Engineer: How does an antibody grip a largely helical site where greasy side chains lie among charged ones? The target is anthranilate phosphoribosyltransferase from Campylobacterota, possibly one domain of it.

Target: MNTDDKELLKQVTLLGIMKKKPDETLNDVMVMLVDTGMYSMKEAKQIFKELKADKYLVDGCLTLKGITEAKAAEAMFKQG

Starting Fv: VH: QITLKESGPTLVKPTQTLTLTCTVSGFSLESYNVHWIRQPPGKALEWLGVITDFGFALYNAAFMSRLTITKDNSKNQVVLTMNNMDPVDTATYYCARKELLKRGFFYWGQGTLVTVSS VL: DIQMTQSPSSLSASVGDRVTITCKASQDVDKYLAWYQQKPGKAPKLLIYDATSRHTGVPDRFSGSGYGTDFTFTISSLQPEDIATYFCQQGSYFPFTFGQGTKLEIK

A model of the two together, with the target as the first chain:
Amino acid sequence: MNTDDKELLKQVTLLGIMKKKPDETLNDVMVMLVDTGMYSMKEAKQIFKELKADKYLVDGCLTLKGITEAKAAEAMFKQG
Amino acid sequence: QITLKESGPTLVKPTQTLTLTCTVSGFSLESYNVHWIRQPPGKALEWLGVITDFGFALYNAAFMSRLTITKDNSKNQVVLTMNNMDPVDTATYYCARKELLKRGFFYWGQGTLVTVSS
Amino acid sequence: DIQMTQSPSSLSASVGDRVTITCKASQDVDKYLAWYQQKPGKAPKLLIYDATSRHTGVPDRFSGSGYGTDFTFTISSLQPEDIATYFCQQGSYFPFTFGQGTKLEIK
Repeated sequence: MNTDDKELLKQVTLLGIMKKKPDETLNDVMVMLVDTGMYSMKEAKQIFKELKADKYLVDGCLTLKGITEAKAAEAMFKQG
Repeated sequence: QITLKESGPTLVKPTQTLTLTCTVSGFSLESYNVHWIRQPPGKALEWLGVITDFGFALYNAAFMSRLTITKDNSKNQVVLTMNNMDPVDTATYYCARKELLKRGFFYWGQGTLVTVSS
Repeated sequence: DIQMTQSPSSLSASVGDRVTITCKASQDVDKYLAWYQQKPGKAPKLLIYDATSRHTGVPDRFSGSGYGTDFTFTISSLQPEDIATYFCQQGSYFPFTFGQGTKLEIK
């Protein structure tokens, strides 16, 4: 993983978490994103750890900070 | 059961834009990512990109400047658009899907040969 | 990009022979190595995923092993229908990359 792209990967991760279906876990979302090839399972676990440390996630749920960043990422990517 | 099928033009002139459609059946585009992969004649396969189940696309950097992948969940269609085609882009184009929690491409379309020549 | 190098590029063997094909990744890809069979004019068919797991319906004579950078694909007893090109694919890192293939012929 290129460290210069890490902020993009966090944004895509938050967007994936925000779009999580009711019957999915955070691990299910992580595995689906790893499936795209954007990062490895090891890199995904590190990114999730950093998102938790930066208070985008608490107790497995997006915080207001997390939702705000995910919505900003969604708006940026939906321009098309 | 689970099927993917590519459709679109088989002949494109240099500089033109290629548009290919992958029509899927047996699964929801809202539940699975779909990948595009191509194979030049006699050469190795090349991964082009993926569209996630939530509609965000990720691309191979080698093609990123001229490649767009979109989808229409209601039509069960994933669309590849590639600008500025060149004879070196002549290839069989496939759409493909993985299984969840597994890292191989389990399902492939039959492929469509796209020839780029004047 | 992770380069996948297969060896040999072509192979000729008799029915009943044990066939071994190797795949080397230019960097660590963990267990995320798949093997495919491709016959002329057809889409690839997944045989092995995650280095060692056989896809449903794949005969027991096909197996895979390895981890990290060095991977091996084996056909324990070659059958006439196994004439094809075989190739590996790393699924660990963006972009996914494929080996150049090993063309298998039967005497």

Analyst: It has to cover nonpolar surface without stranding polar groups away from water. Every structure and binding outcome here is computed rather than measured. Numbering runs sequentially along each chain.

Engineer: Does heavy S31T/N33L with light F96H bind better or worse than the start?

Analyst: Worse; predicted binding drops. Heavy N33 hydrogen-bonds to target D35 and the M32 backbone, which leucine's side chain cannot do. Heavy S31 grazes target K21, and light F96 rests on target T36 and G37. The mutant has no reliable pose, so the cause stays open.

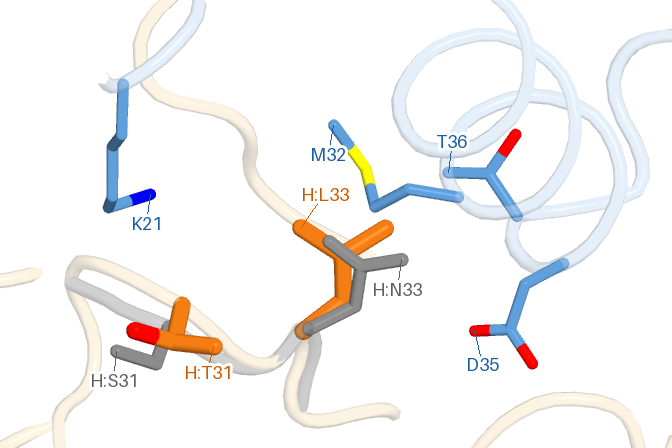
Heavy N33L/S31T overlaid on the parent pose, with old side chains gray, new ones orange, and target K21, M32, D35 and T36 blue. Throughout, dashed lines are the polar contacts of just the one model drawn; the description keeps to bonds found in a majority of the models.

Engineer: Is binding impaired by heavy F56Q/K102R?

Analyst: Yes, severely, in the prediction. Heavy F56 lies against target V12 and F77, while heavy K102 only brushes target D35. The new contacts are uncertain, but polar glutamine plausibly suits that greasy patch poorly.

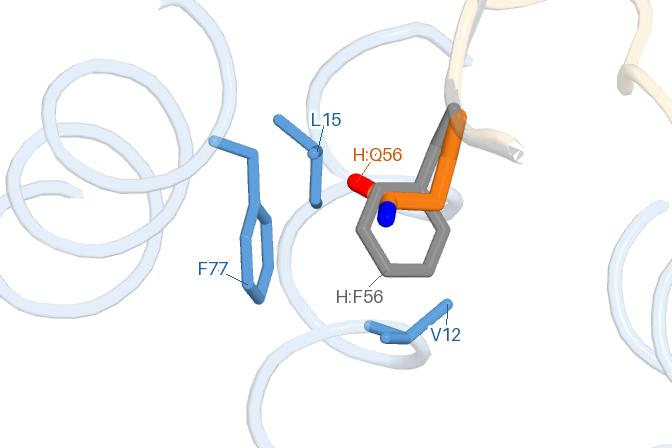
Heavy F56Q overlaid on the parent pose, near target V12, L15 and F77.

Engineer: What's the effect of heavy F56E/K102R?

Analyst: Strongly negative, as modelled, with no dependable pose. Glutamate would bring charge to the same nonpolar patch, though both mutants share K102R, so its part can't be separated.

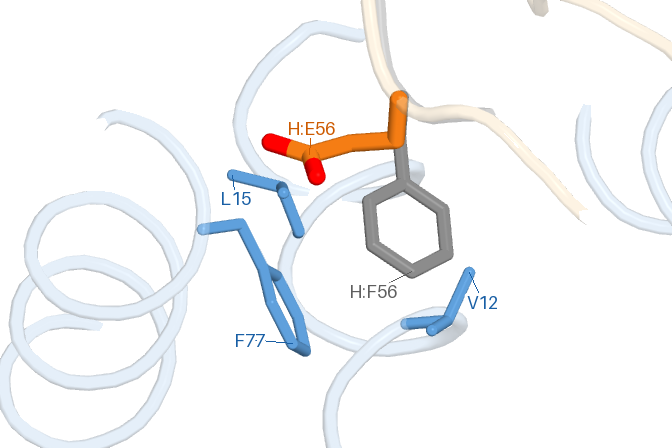
Heavy F56E overlaid on the parent pose, near target V12, L15 and F77.

Engineer: Your verdict on heavy N33F with light S92E/F96I: help, hindrance or neither?

Analyst: A major predicted hindrance, with the geometry unresolved. Phenylalanine cannot supply heavy N33's hydrogen bonds, and light F96I removes the ring over target T36 and G37. Light S92 only skims target Y39 and S40.

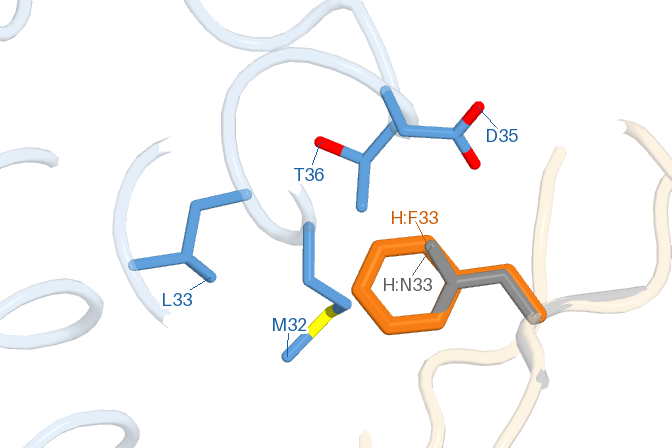
Heavy N33F overlaid on the parent pose, near target M32, L33, D35 and T36.

Engineer: Does heavy K98R/L101V bind better or worse?

Analyst: Neither; predicted binding is about the same, so the parent sequence stays. Arginine keeps the hydrogen bond to target D35's backbone and adds a salt bridge, while the shorter valine loses target V31. These may cancel.

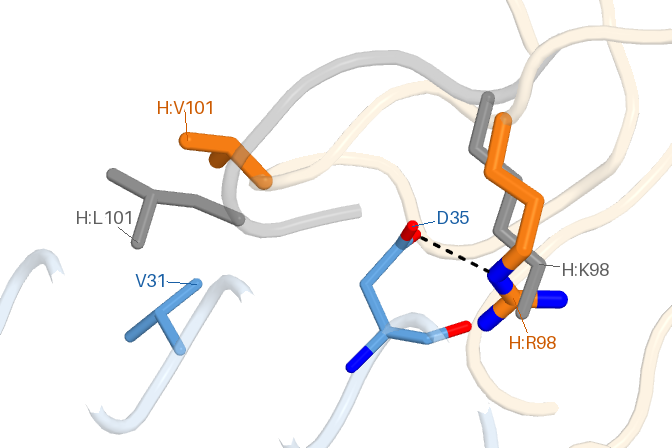
Heavy K98R/L101V beside target V31 and D35.

Engineer: Is binding impaired by heavy F54E/F56A with light F96H?

Analyst: Yes, greatly, by prediction. Heavy F54 nestles among target L15, G16, K19, M32 and L33. The mutant can't be placed reliably, but replacing three contacting phenylalanines probably strips away much nonpolar packing.

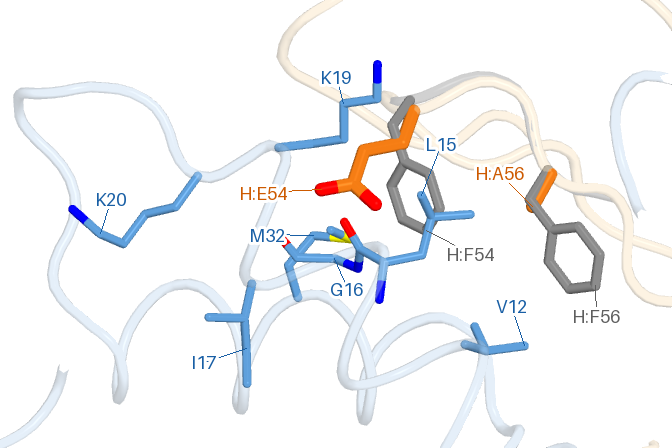
Heavy F54E/F56A overlaid on the parent pose, near target V12, L15, G16, K19 and M32.

Engineer: What's the effect of heavy F54T with light Y32N?

Analyst: Strongly negative, as computed, without a trustworthy pose. Light Y32 has no stable target contact, so I suspect threonine is too small to fill heavy F54's place.

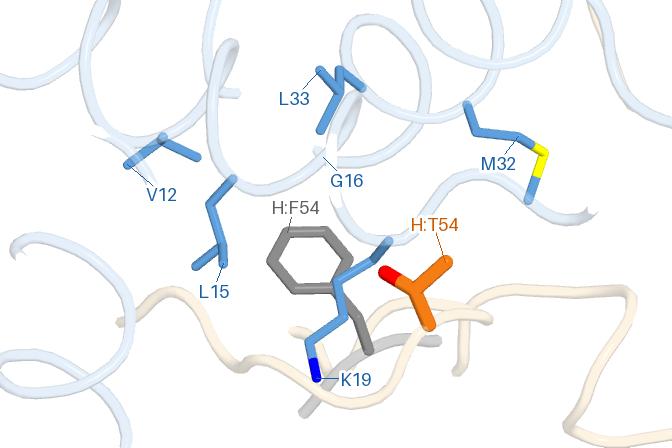
Heavy F54T beside target L15, G16, K19, M32 and L33.

Engineer: Is heavy N33F/R103L a help or a hindrance?

Analyst: A large predicted hindrance. Heavy R103 hardly reaches target V34, which points toward the loss of heavy N33's hydrogen bonds, although the new arrangement is uncertain.

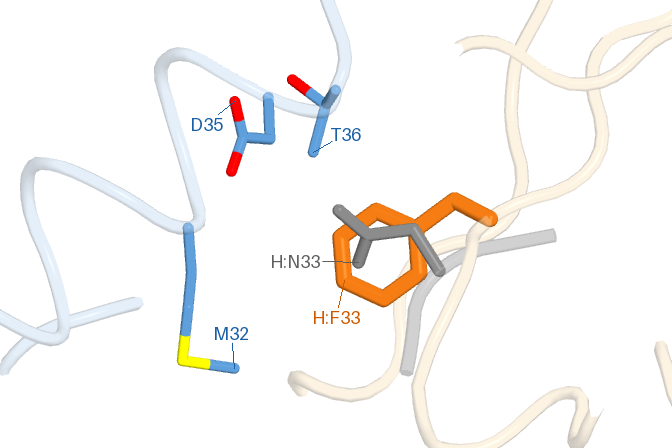
Heavy N33F beside target M32, D35 and T36.

Engineer: I'm considering heavy V50Y with light Y93S. Better or worse?

Analyst: Far worse; modelled binding drops. Heavy V50 touches target T36, and light Y93 touches target S40. Added bulk might crowd the first contact and serine might lose the second, but no credible pose settles it.

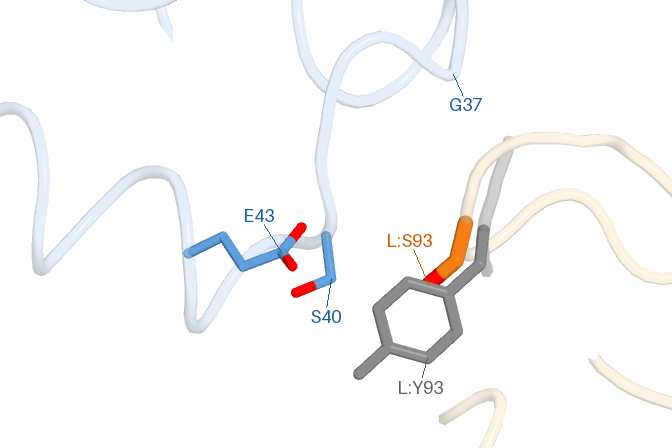
Light Y93S beside target G37, S40 and E43.

Engineer: Is binding impaired by heavy N33K/V50T/F56W?

Analyst: Yes, the predicted loss is large, and the pose unclear. The mutations put a long cation in asparagine's place, a hydroxyl near target T36 and a larger ring near target V12 and F77. Any could fit poorly.

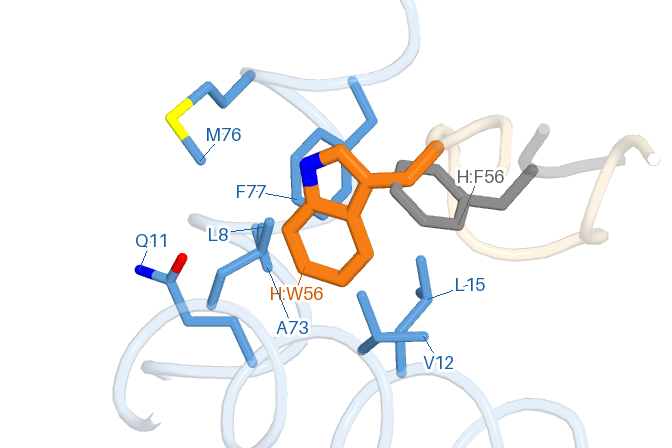
Heavy F56W overlaid on the parent pose, near target V12, L15 and F77.

Engineer: What's the effect of heavy K98R with light F96Y?

Analyst: Strongly negative, by prediction. K98R is tolerated alongside heavy L101V, so suspicion falls on tyrosine's extra hydroxyl near target T36 and G37. Without a firm pose, that remains inference.

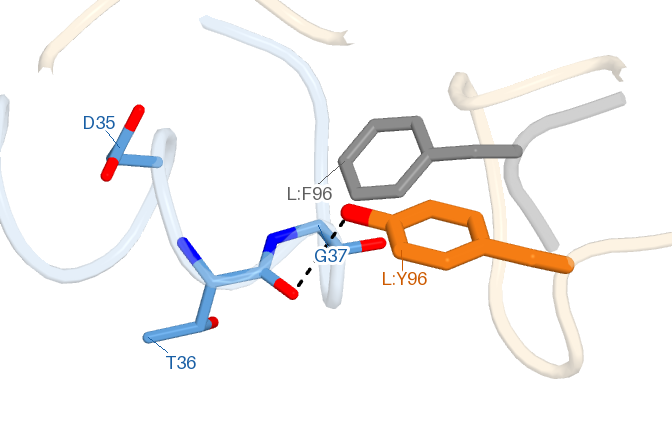
Light F96Y beside target D35, T36 and G37.

Engineer: Your verdict on heavy E30T with light Y93V?

Analyst: A large predicted help, and this becomes the parent sequence. Heavy T30 keeps the backbone hydrogen bond to target K21, while light V93 gives up target S40. Elsewhere, heavy L100 gains target D35, and heavy R103 hydrogen-bonds to target Y39's backbone. Light F94 loses its hydrogen bond to target G37 but picks up T36, which heavy V50 and L58 release. The loops may settle better, though neither mutation's own contacts explain the gain.

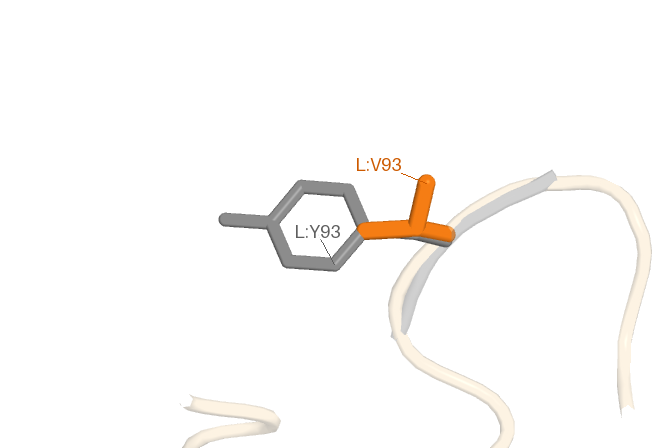
Light Y93V with the old binder overlaid on the new pose and no target residue close enough to draw.

Engineer: Does light S92R bind better or worse than that parent sequence?

Analyst: Better; predicted binding improves, and the mutation is kept. Serine merely grazes target G37, whereas arginine forms a salt bridge with target E43. This lone mutation earns the credit, probably through its reach and positive charge.

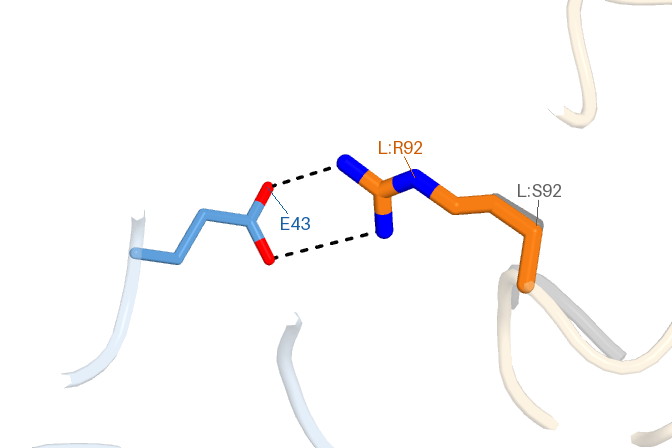
Light S92R beside target E43.

Engineer: Is binding impaired by heavy S31D/Y59K/L100I?

Analyst: Not at all; it's predicted to be enhanced, and all three carry forward. Heavy position 31 still brushes target M32, and heavy K59 now just reaches target G80. Heavy I100 keeps target M32 but loses D35, while heavy L58 regains target T36. These small shifts offer no clear explanation.

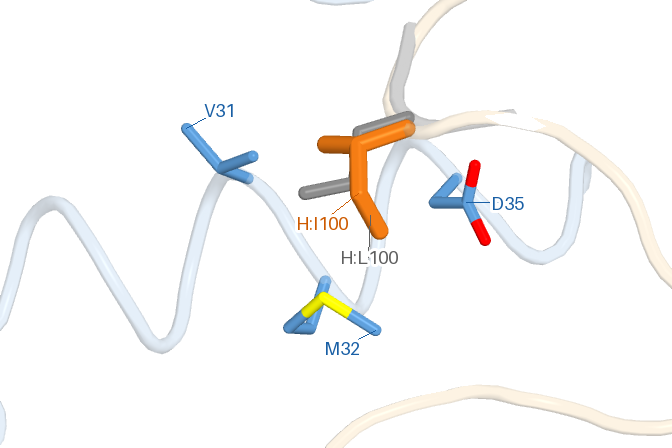
Heavy L100I beside target V31, M32 and D35.

Engineer: What's the effect of heavy D53G with light Y32D/F94L?

Analyst: Neutral, as modelled, so the parent sequence stands. Glycine loses a salt bridge to target K21 but also removes a negative charge near target E24, perhaps an even trade. Light L94 still covers target G37 and M38, exchanging T36 for T3. Light Y32D loses only a faint touch on target S40.

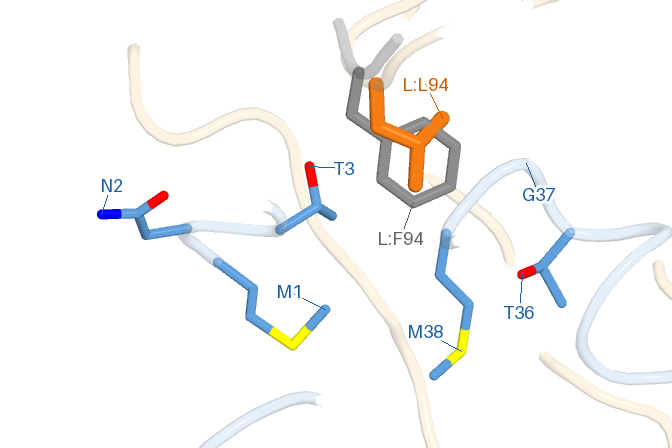
Light F94L beside target T3, T36, G37 and M38.

Engineer: Help, hindrance or neither for heavy N33F/H35Q with light F94S?

Analyst: A major predicted hindrance. Heavy F33 lies against target M32 and T36 without asparagine's hydrogen bonds, and light S94 loses target T36 and M38. The pose shifts, and heavy D53's salt bridge goes. New hydrogen bonds, from heavy Q35 to target D35's backbone and light S94 to target G37, apparently can't compensate.

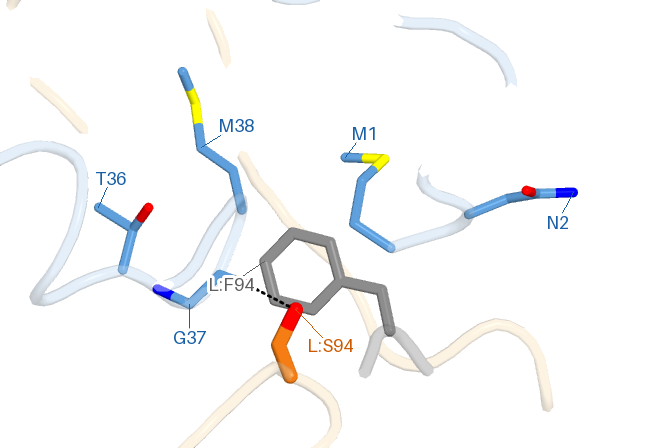
Light F94S beside target T36, G37 and M38.

Engineer: Does heavy D31S/R103M bind better or worse?

Analyst: Better in the prediction, making this the parent sequence. The restored serine still grazes target M32, and methionine gives up hydrogen bonds to the backbones of target V34 and Y39. Meanwhile heavy K98 trades its hydrogen bond to target D35's backbone for packing and a salt bridge with that residue, which may explain the gain.

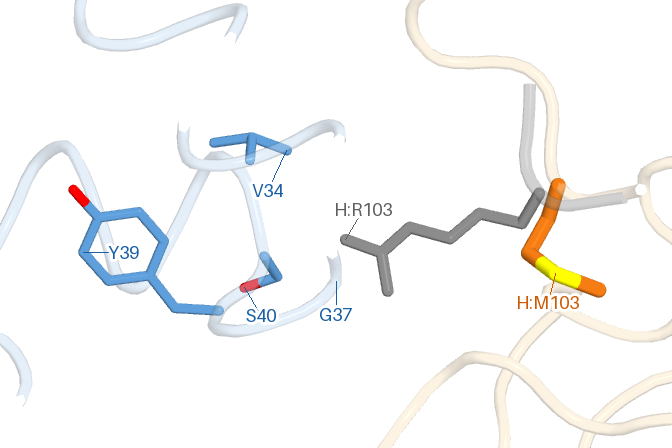
Heavy R103M beside target V34, G37, Y39 and S40.

Engineer: Is binding impaired by heavy F54V/F56W/K98H?

Analyst: Yes, heavily, as computed, with no convincing pose. Valine probably underfills the space by target L15 and L33, tryptophan may crowd target V12 and F77, and mostly neutral histidine is unlikely to keep the salt bridge to target D35.

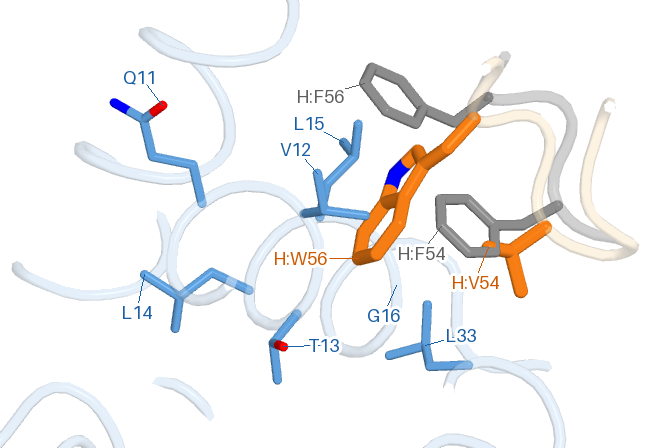
Heavy F54V/F56W overlaid on the parent pose, near target V12, L15, G16 and L33.

Engineer: Which sequence ranks best overall?

Analyst: The one with heavy E30T/Y59K/L100I/R103M and light S92R/Y93V. It is predicted to bind far better than the start, with a confidently modelled interface.

Sequence: VH: QITLKESGPTLVKPTQTLTLTCTVSGFSLTSYNVHWIRQPPGKALEWLGVITDFGFALKNAAFMSRLTITKDNSKNQVVLTMNNMDPVDTATYYCARKEILKMGFFYWGQGTLVTVSS VL: DIQMTQSPSSLSASVGDRVTITCKASQDVDKYLAWYQQKPGKAPKLLIYDATSRHTGVPDRFSGSGYGTDFTFTISSLQPEDIATYFCQQGRVFPFTFGQGTKLEIK

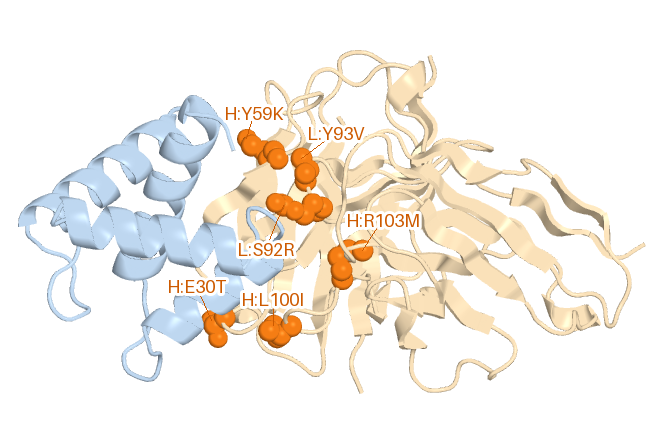
The final complex, with the target pale blue, the binder pale orange and side chains differing from the start as orange spheres.

Engineer: So what does this target want from a binder?

Analyst: The predictions favor phenylalanines at heavy 54 and 56 over the nonpolar patch around target V12, L15, L33 and F77. Around target T36 to M38, they favor phenylalanine at light 96 and a sizeable hydrophobe at light 94, where leucine appears tolerated. Aliphatic heavy I100 and L101 cover target M32 and V31.

The favored polar partners are asparagine at heavy 33 for target D35 and the M32 backbone, a cation at heavy 98 for target D35, and arginine at light 92 for target E43. Heavy T30 with light V93 brings the largest predicted gain, for unclear reasons.

The predictions disfavor shrinking, enlarging or adding polarity to the rings at heavy 54, heavy 56 and light 96 in the ways tried, and replacing heavy N33. Only light S92R is assessed alone, so the other preferences are inferred from combined mutations and modelled contacts.